The starting design is a nanobody, a single antibody domain that reaches its target mainly through three loops, CDR1, CDR2 and CDR3. Its target is a GIY-YIG nuclease family protein. Residues are numbered sequentially along each chain as shown.

Target: MIDERTRKNLKDFTVLNEPQTRIYIMLNSTGKIKIGKSKDIYKRYLSLSGSNSQGNEIIKVLVSPPTYLYTIETIMHEKFATYRIPNTEWFYDEDNSSGDELFTDAIKELRLLFSSDQYKLCNSVREEFTKMHNRGNNDNQRHRENCI

Starting design: EVQLQASGGGLVQAGGSLRLSCAASGRTFSDYDFAWFRQAPGKEREFVTAIQVYLDETSYTDSVKGRFTISRDNAKNTVYLEMNSLKPEDTAVYYCATVLATTLDPPTKLSEYDYWGQGTQVTVSS

Here is the predicted structure of the unmutated complex.
Amino acid sequence: MIDERTRKNLKDFTVLNEPQTRIYIMLNSTGKIKIGKSKDIYKRYLSLSGSNSQGNEIIKVLVSPPTYLYTIETIMHEKFATYRIPNTEWFYDEDNSSGDELFTDAIKELRLLFSSDQYKLCNSVREEFTKMHNRGNNDNQRHRENCI
Amino acid sequence: EVQLQASGGGLVQAGGSLRLSCAASGRTFSDYDFAWFRQAPGKEREFVTAIQVYLDETSYTDSVKGRFTISRDNAKNTVYLEMNSLKPEDTAVYYCATVLATTLDPPTKLSEYDYWGQGTQVTVSS
Repeated sequence: MIDERTRKNLKDFTVLNEPQTRIYIMLNSTGKIKIGKSKDIYKRYLSLSGSNSQGNEIIKVLVSPPTYLYTIETIMHEKFATYRIPNTEWFYDEDNSSGDELFTDAIKELRLLFSSDQYKLCNSVREEFTKMHNRGNNDNQRHRENCI
Repeated sequence: EVQLQASGGGLVQAGGSLRLSCAASGRTFSDYDFAWFRQAPGKEREFVTAIQVYLDETSYTDSVKGRFTISRDNAKNTVYLEMNSLKPEDTAVYYCATVLATTLDPPTKLSEYDYWGQGTQVTVSS
């Protein structure tokens, strides 16, 4: 069949090319959602929270499993174009100021475009983040967090 | 605090139908998965069905597939269990339960649910 050196090289190539990027949907406290992709969801969450000088915090997050299907993000942006805040990747529905319906609609569409049982959802991001910050600052303890 | 009230139980003949309701109060359930469990006399509480908050993804125990249907009405903050073709083996106290969603598939294990209603009795006579 395939010699051992070739098998090893193919195996090493596969490991190096595993997808690292996840598609995400994030809802903030002013009812806006952001649809994007990132190799590090926690750093993206921190960046979006830390750059938010207007007090807009991320309150809910949905994260896909890792994927190479980057066109999904583009398709999602096109499908929600009527809600797009100009020159941003944020979306807002004036008729649902909480953003809960828009968040739900985005989850439904993303699951249809990328079917998987490996999605993760966090509905209490602020509370979970505060717990991690208060607990882990001194001893860098492991965290049983399951959403970020 | 989440509070759940199950209702709609009763006595029905085999082959009959019932609709159970689980009304939720105390906070919004827009982020919660729901399930029905049942406990027959002398037996442990067992999973019946569950529904995911966003996707209407459902799970059913094998013995009720095709006969029972779980559904959700977010406007009424209520989850339903429609039971058809009832059998004497379906006799039990039926409990609704809920938990904050962390995946897009509803959990099926009793230990995964945080909040429980008191239950409603269903009795199926032959």

In the modelled complex, the nanobody sits over the target's helix residues F103, I107 and R111, strand residues K60, L62 and L121, and loop residues Y119 and N123. From CDR1, D31 forms a salt bridge with the target's K60. From CDR2, Y54 packs on F103, T104, I107 and L121 and hydrogen-bonds to N123, L55 packs on I107 and K108, and E57 forms a salt bridge with R111. From CDR3, L104 packs among L62, I107, R111 and Y119, D105 pairs with R111, and the backbones of A101 and T102 hydrogen-bond to N123 and L121.

Every verdict on binding here is a prediction drawn from a modelled interface; the structures are computed too, and nothing has been measured. Each mutant is compared with the working design, the best one so far.

## T102N

Is this binder improved by T102N, in CDR3? It appears not; predicted binding stays about the same, and the working design is kept. T102 meets the target's L121 through a hydrogen bond between the two backbones, and N102 keeps it. The contact doesn't depend on the side chain, which probably explains the small effect, even though the backbone hydrogen bond from the binder's D31 to the target's N123 is lost.

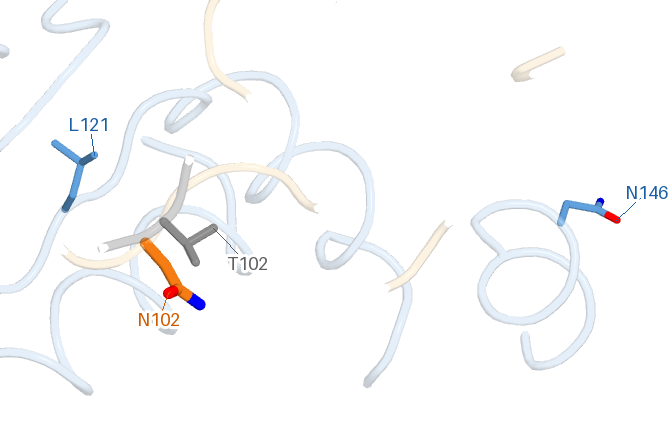
Close-up of T102N, with the old side chain in gray, the new one in orange, and the target's L121 and N146 in blue. These views use one predicted model apiece and draw its polar contacts as dashes; a bond that most other predictions lack is treated as absent in the text.

## S30Y + E57W

Suppose S30Y, in CDR1, and E57W, in CDR2, were present together. Would this binder become a poorer binder of the target? Yes, a far poorer one by prediction, so neither mutation is carried forward. S30 has only slight contact with the target's K60, while E57 holds a salt bridge with the target's R111. Tryptophan has no negative charge to offer that arginine, which may be part of the loss. The mutant can't be placed reliably, though, and the pair doesn't show how much each mutation contributes.

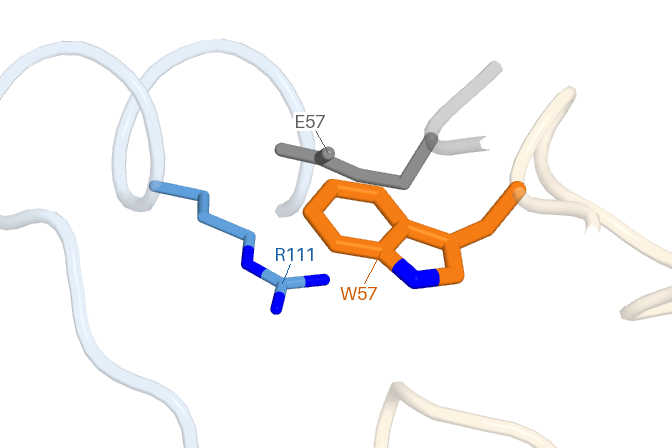
Close-up of E57W, with the target's R111.

## T102D

Would the T102D variant be preferred over the working design for engaging the target? No, the working design is predicted to bind better, and it stays. The result is instructive because the modelled contacts look richer: D102 keeps the backbone hydrogen bond to the target's L121 and adds a salt bridge with R144, while the binder's R27 gains one with E127. These contacts don't explain the decline. An added salt bridge is no guarantee of a better predicted interface.

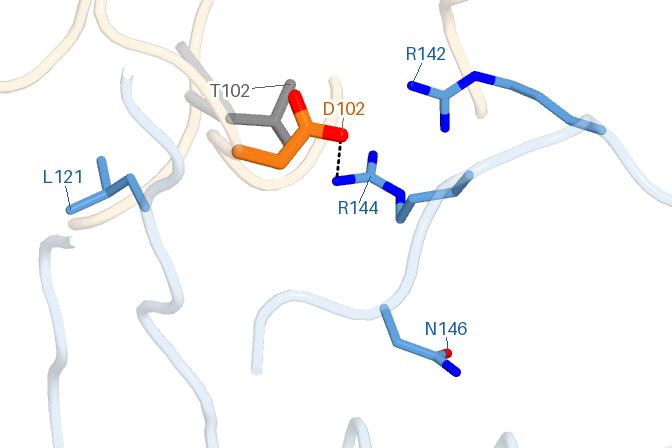
Close-up of T102D, with the target's L121, R142, R144 and N146.

## L55R

What would you expect if L55R, in CDR2, were applied to the binder and then tested against the target? Expect much weaker binding, according to the prediction; the working design is unchanged. L55 packs on the target's I107 and K108. Arginine replaces a compact, greasy side chain with a long, charged one, which probably suits this packed spot poorly. No trustworthy placement emerges for R55, so its own contacts can't be read.

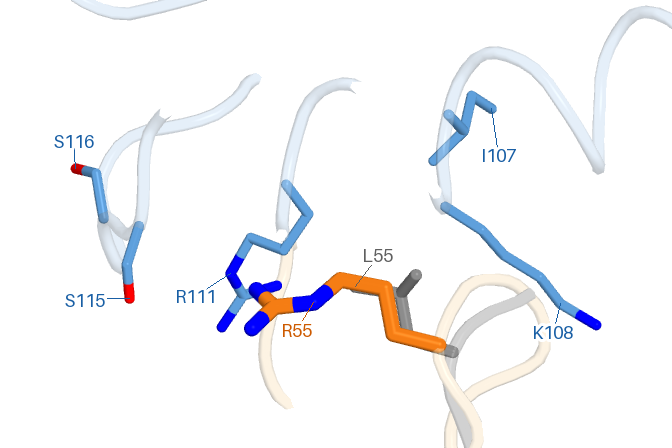
Close-up of L55R laid onto the earlier design's pose, with the target's I107, K108, R111, S115 and S116.

## L100R

Predict the direction in which L100R, in CDR3, shifts affinity for the target. Upward; affinity is predicted to rise, and R100 joins the working design. The old leucine only grazes the target's N123 and S124. The arginine hydrogen-bonds to N123, packs on S124 and forms a salt bridge with E127, while the neighboring A101 loses its backbone hydrogen bond to N123. A likely reason for the gain is that a positive charge suits a polar patch containing an acidic residue better than leucine does.

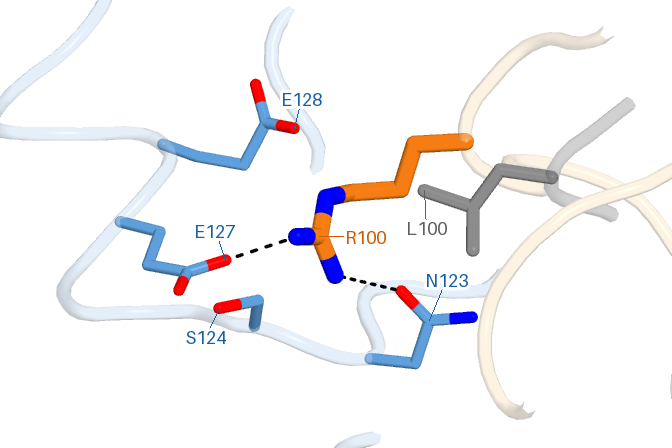
Close-up of L100R, with the target's N123, S124, E127 and E128.

## L110I

Is this binder improved by L110I, in CDR3? It appears not; the prediction is about the same, and L110 stays. Neither the leucine nor the isoleucine makes a lasting contact with the target. Swapping two greasy side chains of equal size away from the interface would be expected to matter little.

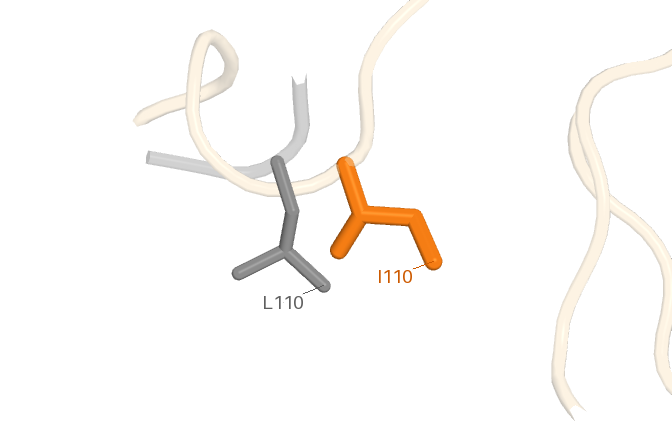
Close-up of L110I, where no target residue is close enough to be drawn.

## L104V + Y113R

Suppose L104V and Y113R, both in CDR3, were present. Would this binder become a poorer binder of the target? Yes, a far poorer one by prediction, and the working design stands. L104 packs on the target's L62, I107, R111 and Y119, and its backbone hydrogen-bonds to R111; Y113 has no stable contact with the target. Valine is smaller than leucine and may fill that pocket less well. That remains a suspicion, because the two mutations arrive together and the mutant's pose is unreliable.

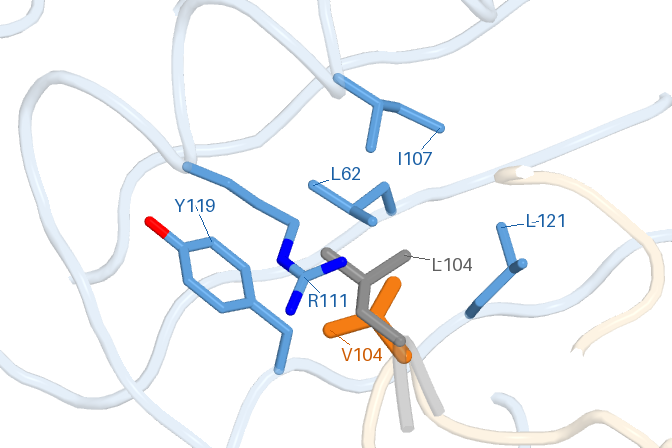
Close-up of L104V, with the target's L62, I107, R111, Y119 and L121.

## A101P

Would the A101P variant, changed in CDR3, be preferred over the working design for engaging the target? Yes, it is predicted to bind better, and P101 is carried forward alongside R100. A101 makes only glancing contact with the target's L121 and N123, whereas P101 packs against both. Proline's larger nonpolar surface probably helps beside L121. The gain comes despite the loss of the backbone hydrogen bond from the binder's L104 to the target's R111.

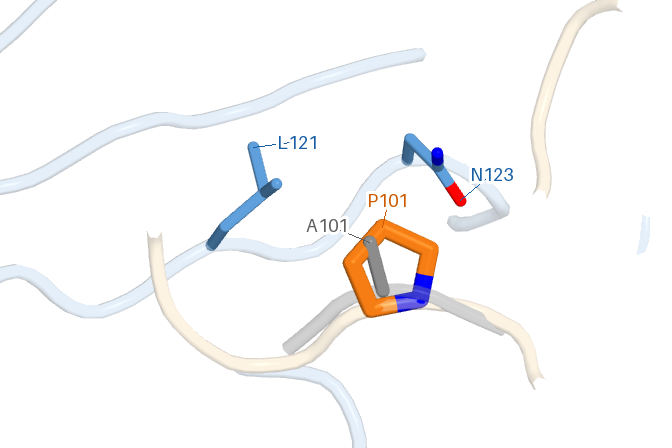
Close-up of A101P, with the target's L121 and N123.

## D105N + P106I

What would you expect if D105N and P106I, neighbors in CDR3, were applied to the binder and then tested against the target? Expect stronger binding, by prediction; both mutations enter the working design. D105 forms a salt bridge with the target's R111. N105 gives that up, and its side chain instead hydrogen-bonds to the backbone of D117 and packs on that residue. Removing a negative charge near an acidic residue may help. Position 106 has no steady contact with the target before or after, but its share can't be separated from that of D105N. P101 also loses its packing on N123.

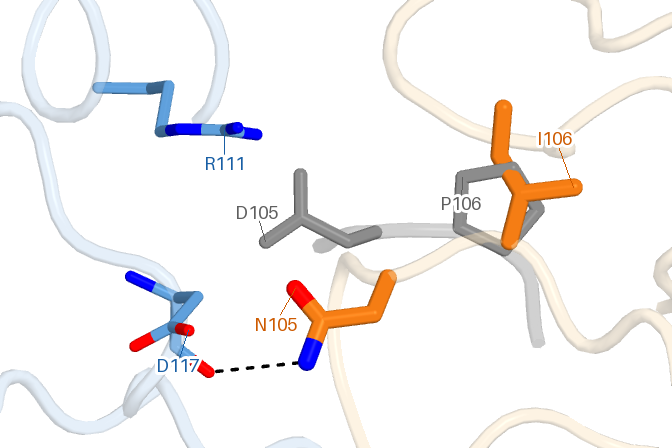
Close-up of D105N and P106I, with the target's R111 and D117.

## T102L + T103I

Predict the direction in which T102L and T103I, side by side in CDR3, shift affinity for the target. Downward; affinity is predicted to drop sharply, and both threonines stay. Yet L102 keeps the backbone hydrogen bond to the target's L121, I103 still only brushes the strand around Y119 and L121, now reaching K120 as well, and the binder's L104 gains a backbone hydrogen bond with Y119. The contacts don't account for the fall, and the pair doesn't reveal which mutation matters more.

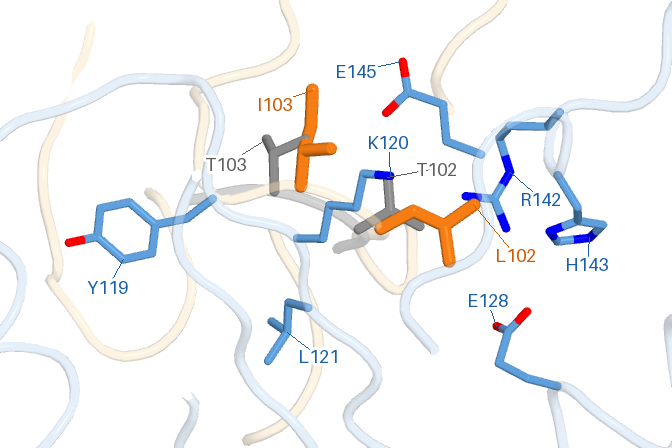
Close-up of T102L and T103I, with the target's Y119, K120, L121, E128, R142, H143 and E145.

## L55E

Is this binder improved by L55E, in CDR2? It appears not; predicted binding worsens greatly, and L55 is retained. In the current working design, L55 packs on the target's K108 and R111. A glutamate beside two positive residues might sound attractive, but the model finds no dependable pose for it. L55R also fared far worse, so the sign of the charge is not the likely issue; losing leucine's greasy surface fits both results.

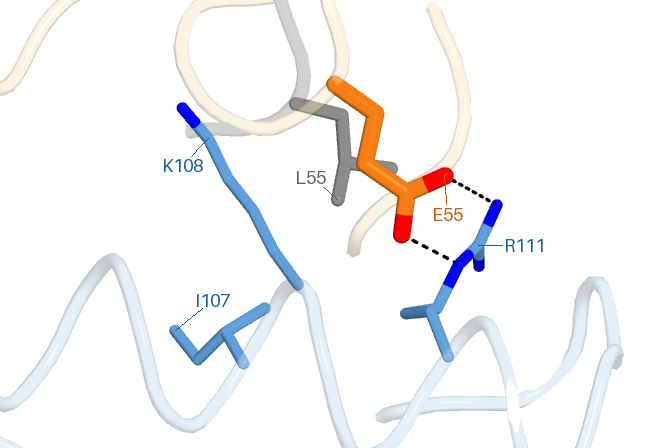
Close-up of L55E, with the target's I107, K108 and R111.

## Y54F

Suppose Y54F, in CDR2, were present. Would this binder become a poorer binder of the target? Yes, a far poorer one by prediction, so Y54 remains. Y54 packs on the target's F103, T104, I107 and L121 and hydrogen-bonds to N123. F54 still packs, now on K60, F103, L121 and N123, but it lacks the hydroxyl group, and the hydrogen bond is gone. R100 of the binder also loses its contacts with N123, while P101 regains packing there. Losing the hydroxyl is the likely root of the decline.

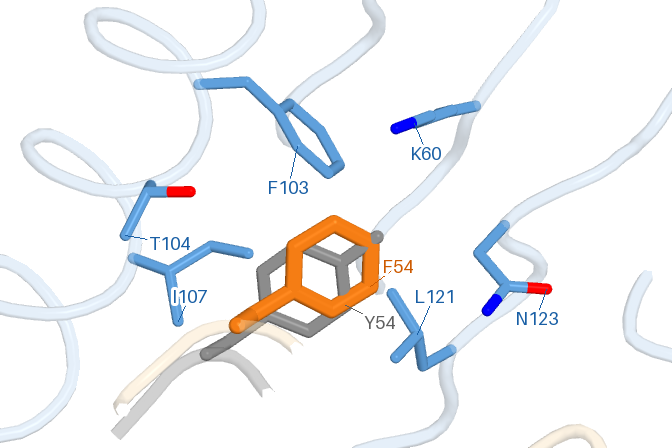
Close-up of Y54F, with the target's K60, F103, T104, I107, L121 and N123.

## Y54F + T102N

Would the Y54F + T102N variant, changed in CDR2 and CDR3, be preferred over the working design for engaging the target? No, the working design is predicted to bind far better and is kept. Y54F alone also fares far worse, and T102N alone made little difference in the starting design. The missing tyrosine hydroxyl is therefore a reasonable suspect, and T102N offers no visible rescue. The pose is too uncertain to say more.

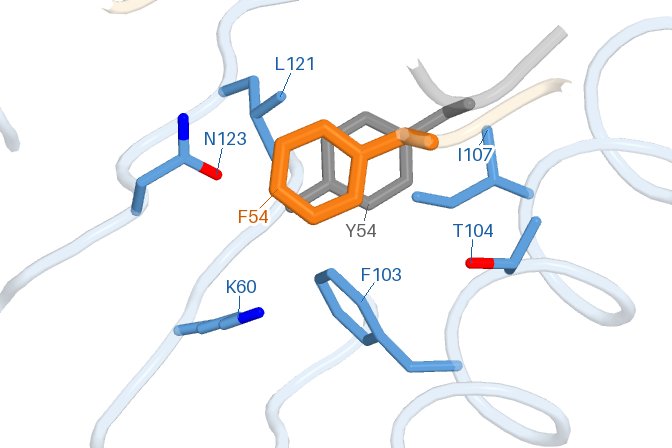
Close-up of Y54F from the Y54F + T102N mutant, with the target's K60, F103, T104, I107, L121 and N123.

## Y54R

What would you expect if Y54R, in CDR2, were applied to the binder and then tested against the target? Expect far weaker binding, by prediction; Y54 stays in place. Arginine can form hydrogen bonds, but it has no aromatic ring to lay against the target's F103, I107 and L121. That loss probably hurts, though R54 has no settled position from which to judge its contacts.

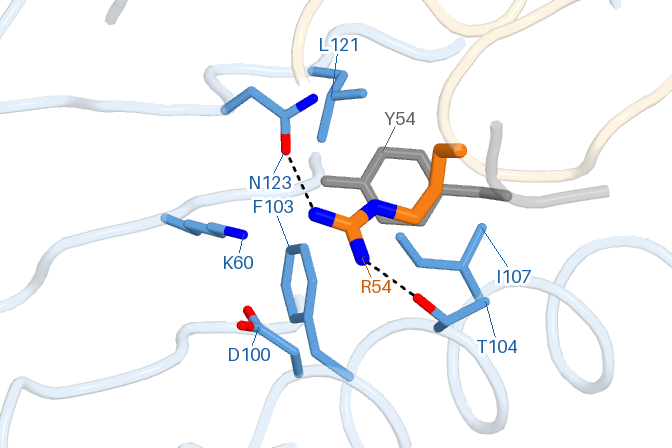
Close-up of Y54R, with the target's K60, D100, F103, T104, I107, L121 and N123.

## D31N + Y54F

Predict the direction in which D31N, in CDR1, and Y54F, in CDR2, shift affinity for the target. Downward; affinity is predicted to drop sharply, and the working design is unchanged. D31 forms a salt bridge with the target's K60, which a neutral asparagine can't do. But Y54F is far worse by itself, so this mutant can't show what D31N costs, and its pose is not reliable.

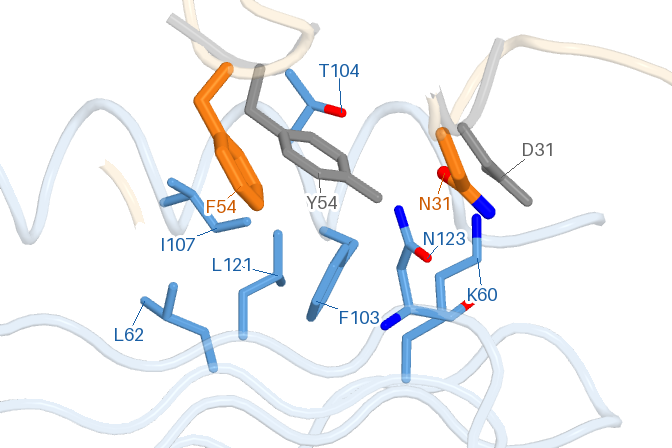
Close-up of D31N and Y54F laid onto the earlier design's pose, with the target's K60, L62, F103, T104, I107, L121 and N123.

## The design that emerges

The best design overall is the starting nanobody with L100R, A101P, D105N and P106I. It is predicted to bind far better than the start, with a confidently modelled interface.

Final design: EVQLQASGGGLVQAGGSLRLSCAASGRTFSDYDFAWFRQAPGKEREFVTAIQVYLDETSYTDSVKGRFTISRDNAKNTVYLEMNSLKPEDTAVYYCATVRPTTLNIPTKLSEYDYWGQGTQVTVSS

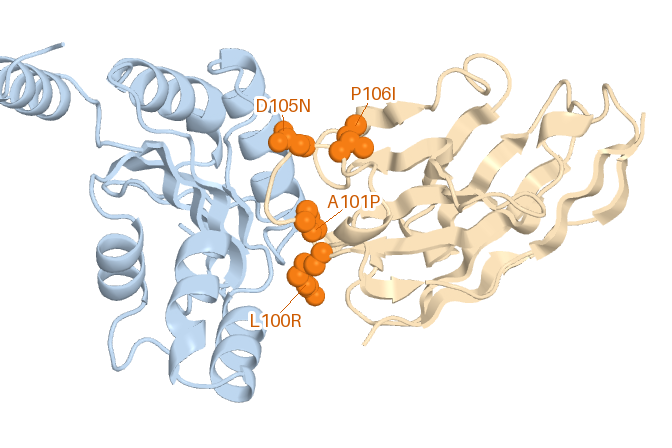
The whole final complex, with the target in pale blue, the binder in pale orange, and the side chains that differ from the start as orange spheres.

## What this target wants from a binder

The predictions favor an aromatic ring with a hydroxyl at position 54, set against the target's F103, I107 and L121 and within reach of N123; phenylalanine and arginine both fall far short. Position 55 favors a greasy leucine, and a charge of either sign should be avoided.

In CDR3, a positive side chain at 100 suits N123, S124 and E127, and proline at 101 suits L121. Asparagine at 105 suits D117, though its benefit was seen only together with P106I. At 102, threonine is a sound choice: asparagine was neutral in the starting design, aspartate was worse, and leucine was far worse alongside T103I.

Some advice is more tentative. Keeping a negative charge at 57 for R111 and at 31 for K60, and a full-sized leucine at 104 for the pocket around L62, I107 and Y119, fits the contacts, but those positions were changed only in combination. Finally, avoid judging a mutation by its new contacts alone: T102D gained salt bridges and was still predicted to be worse.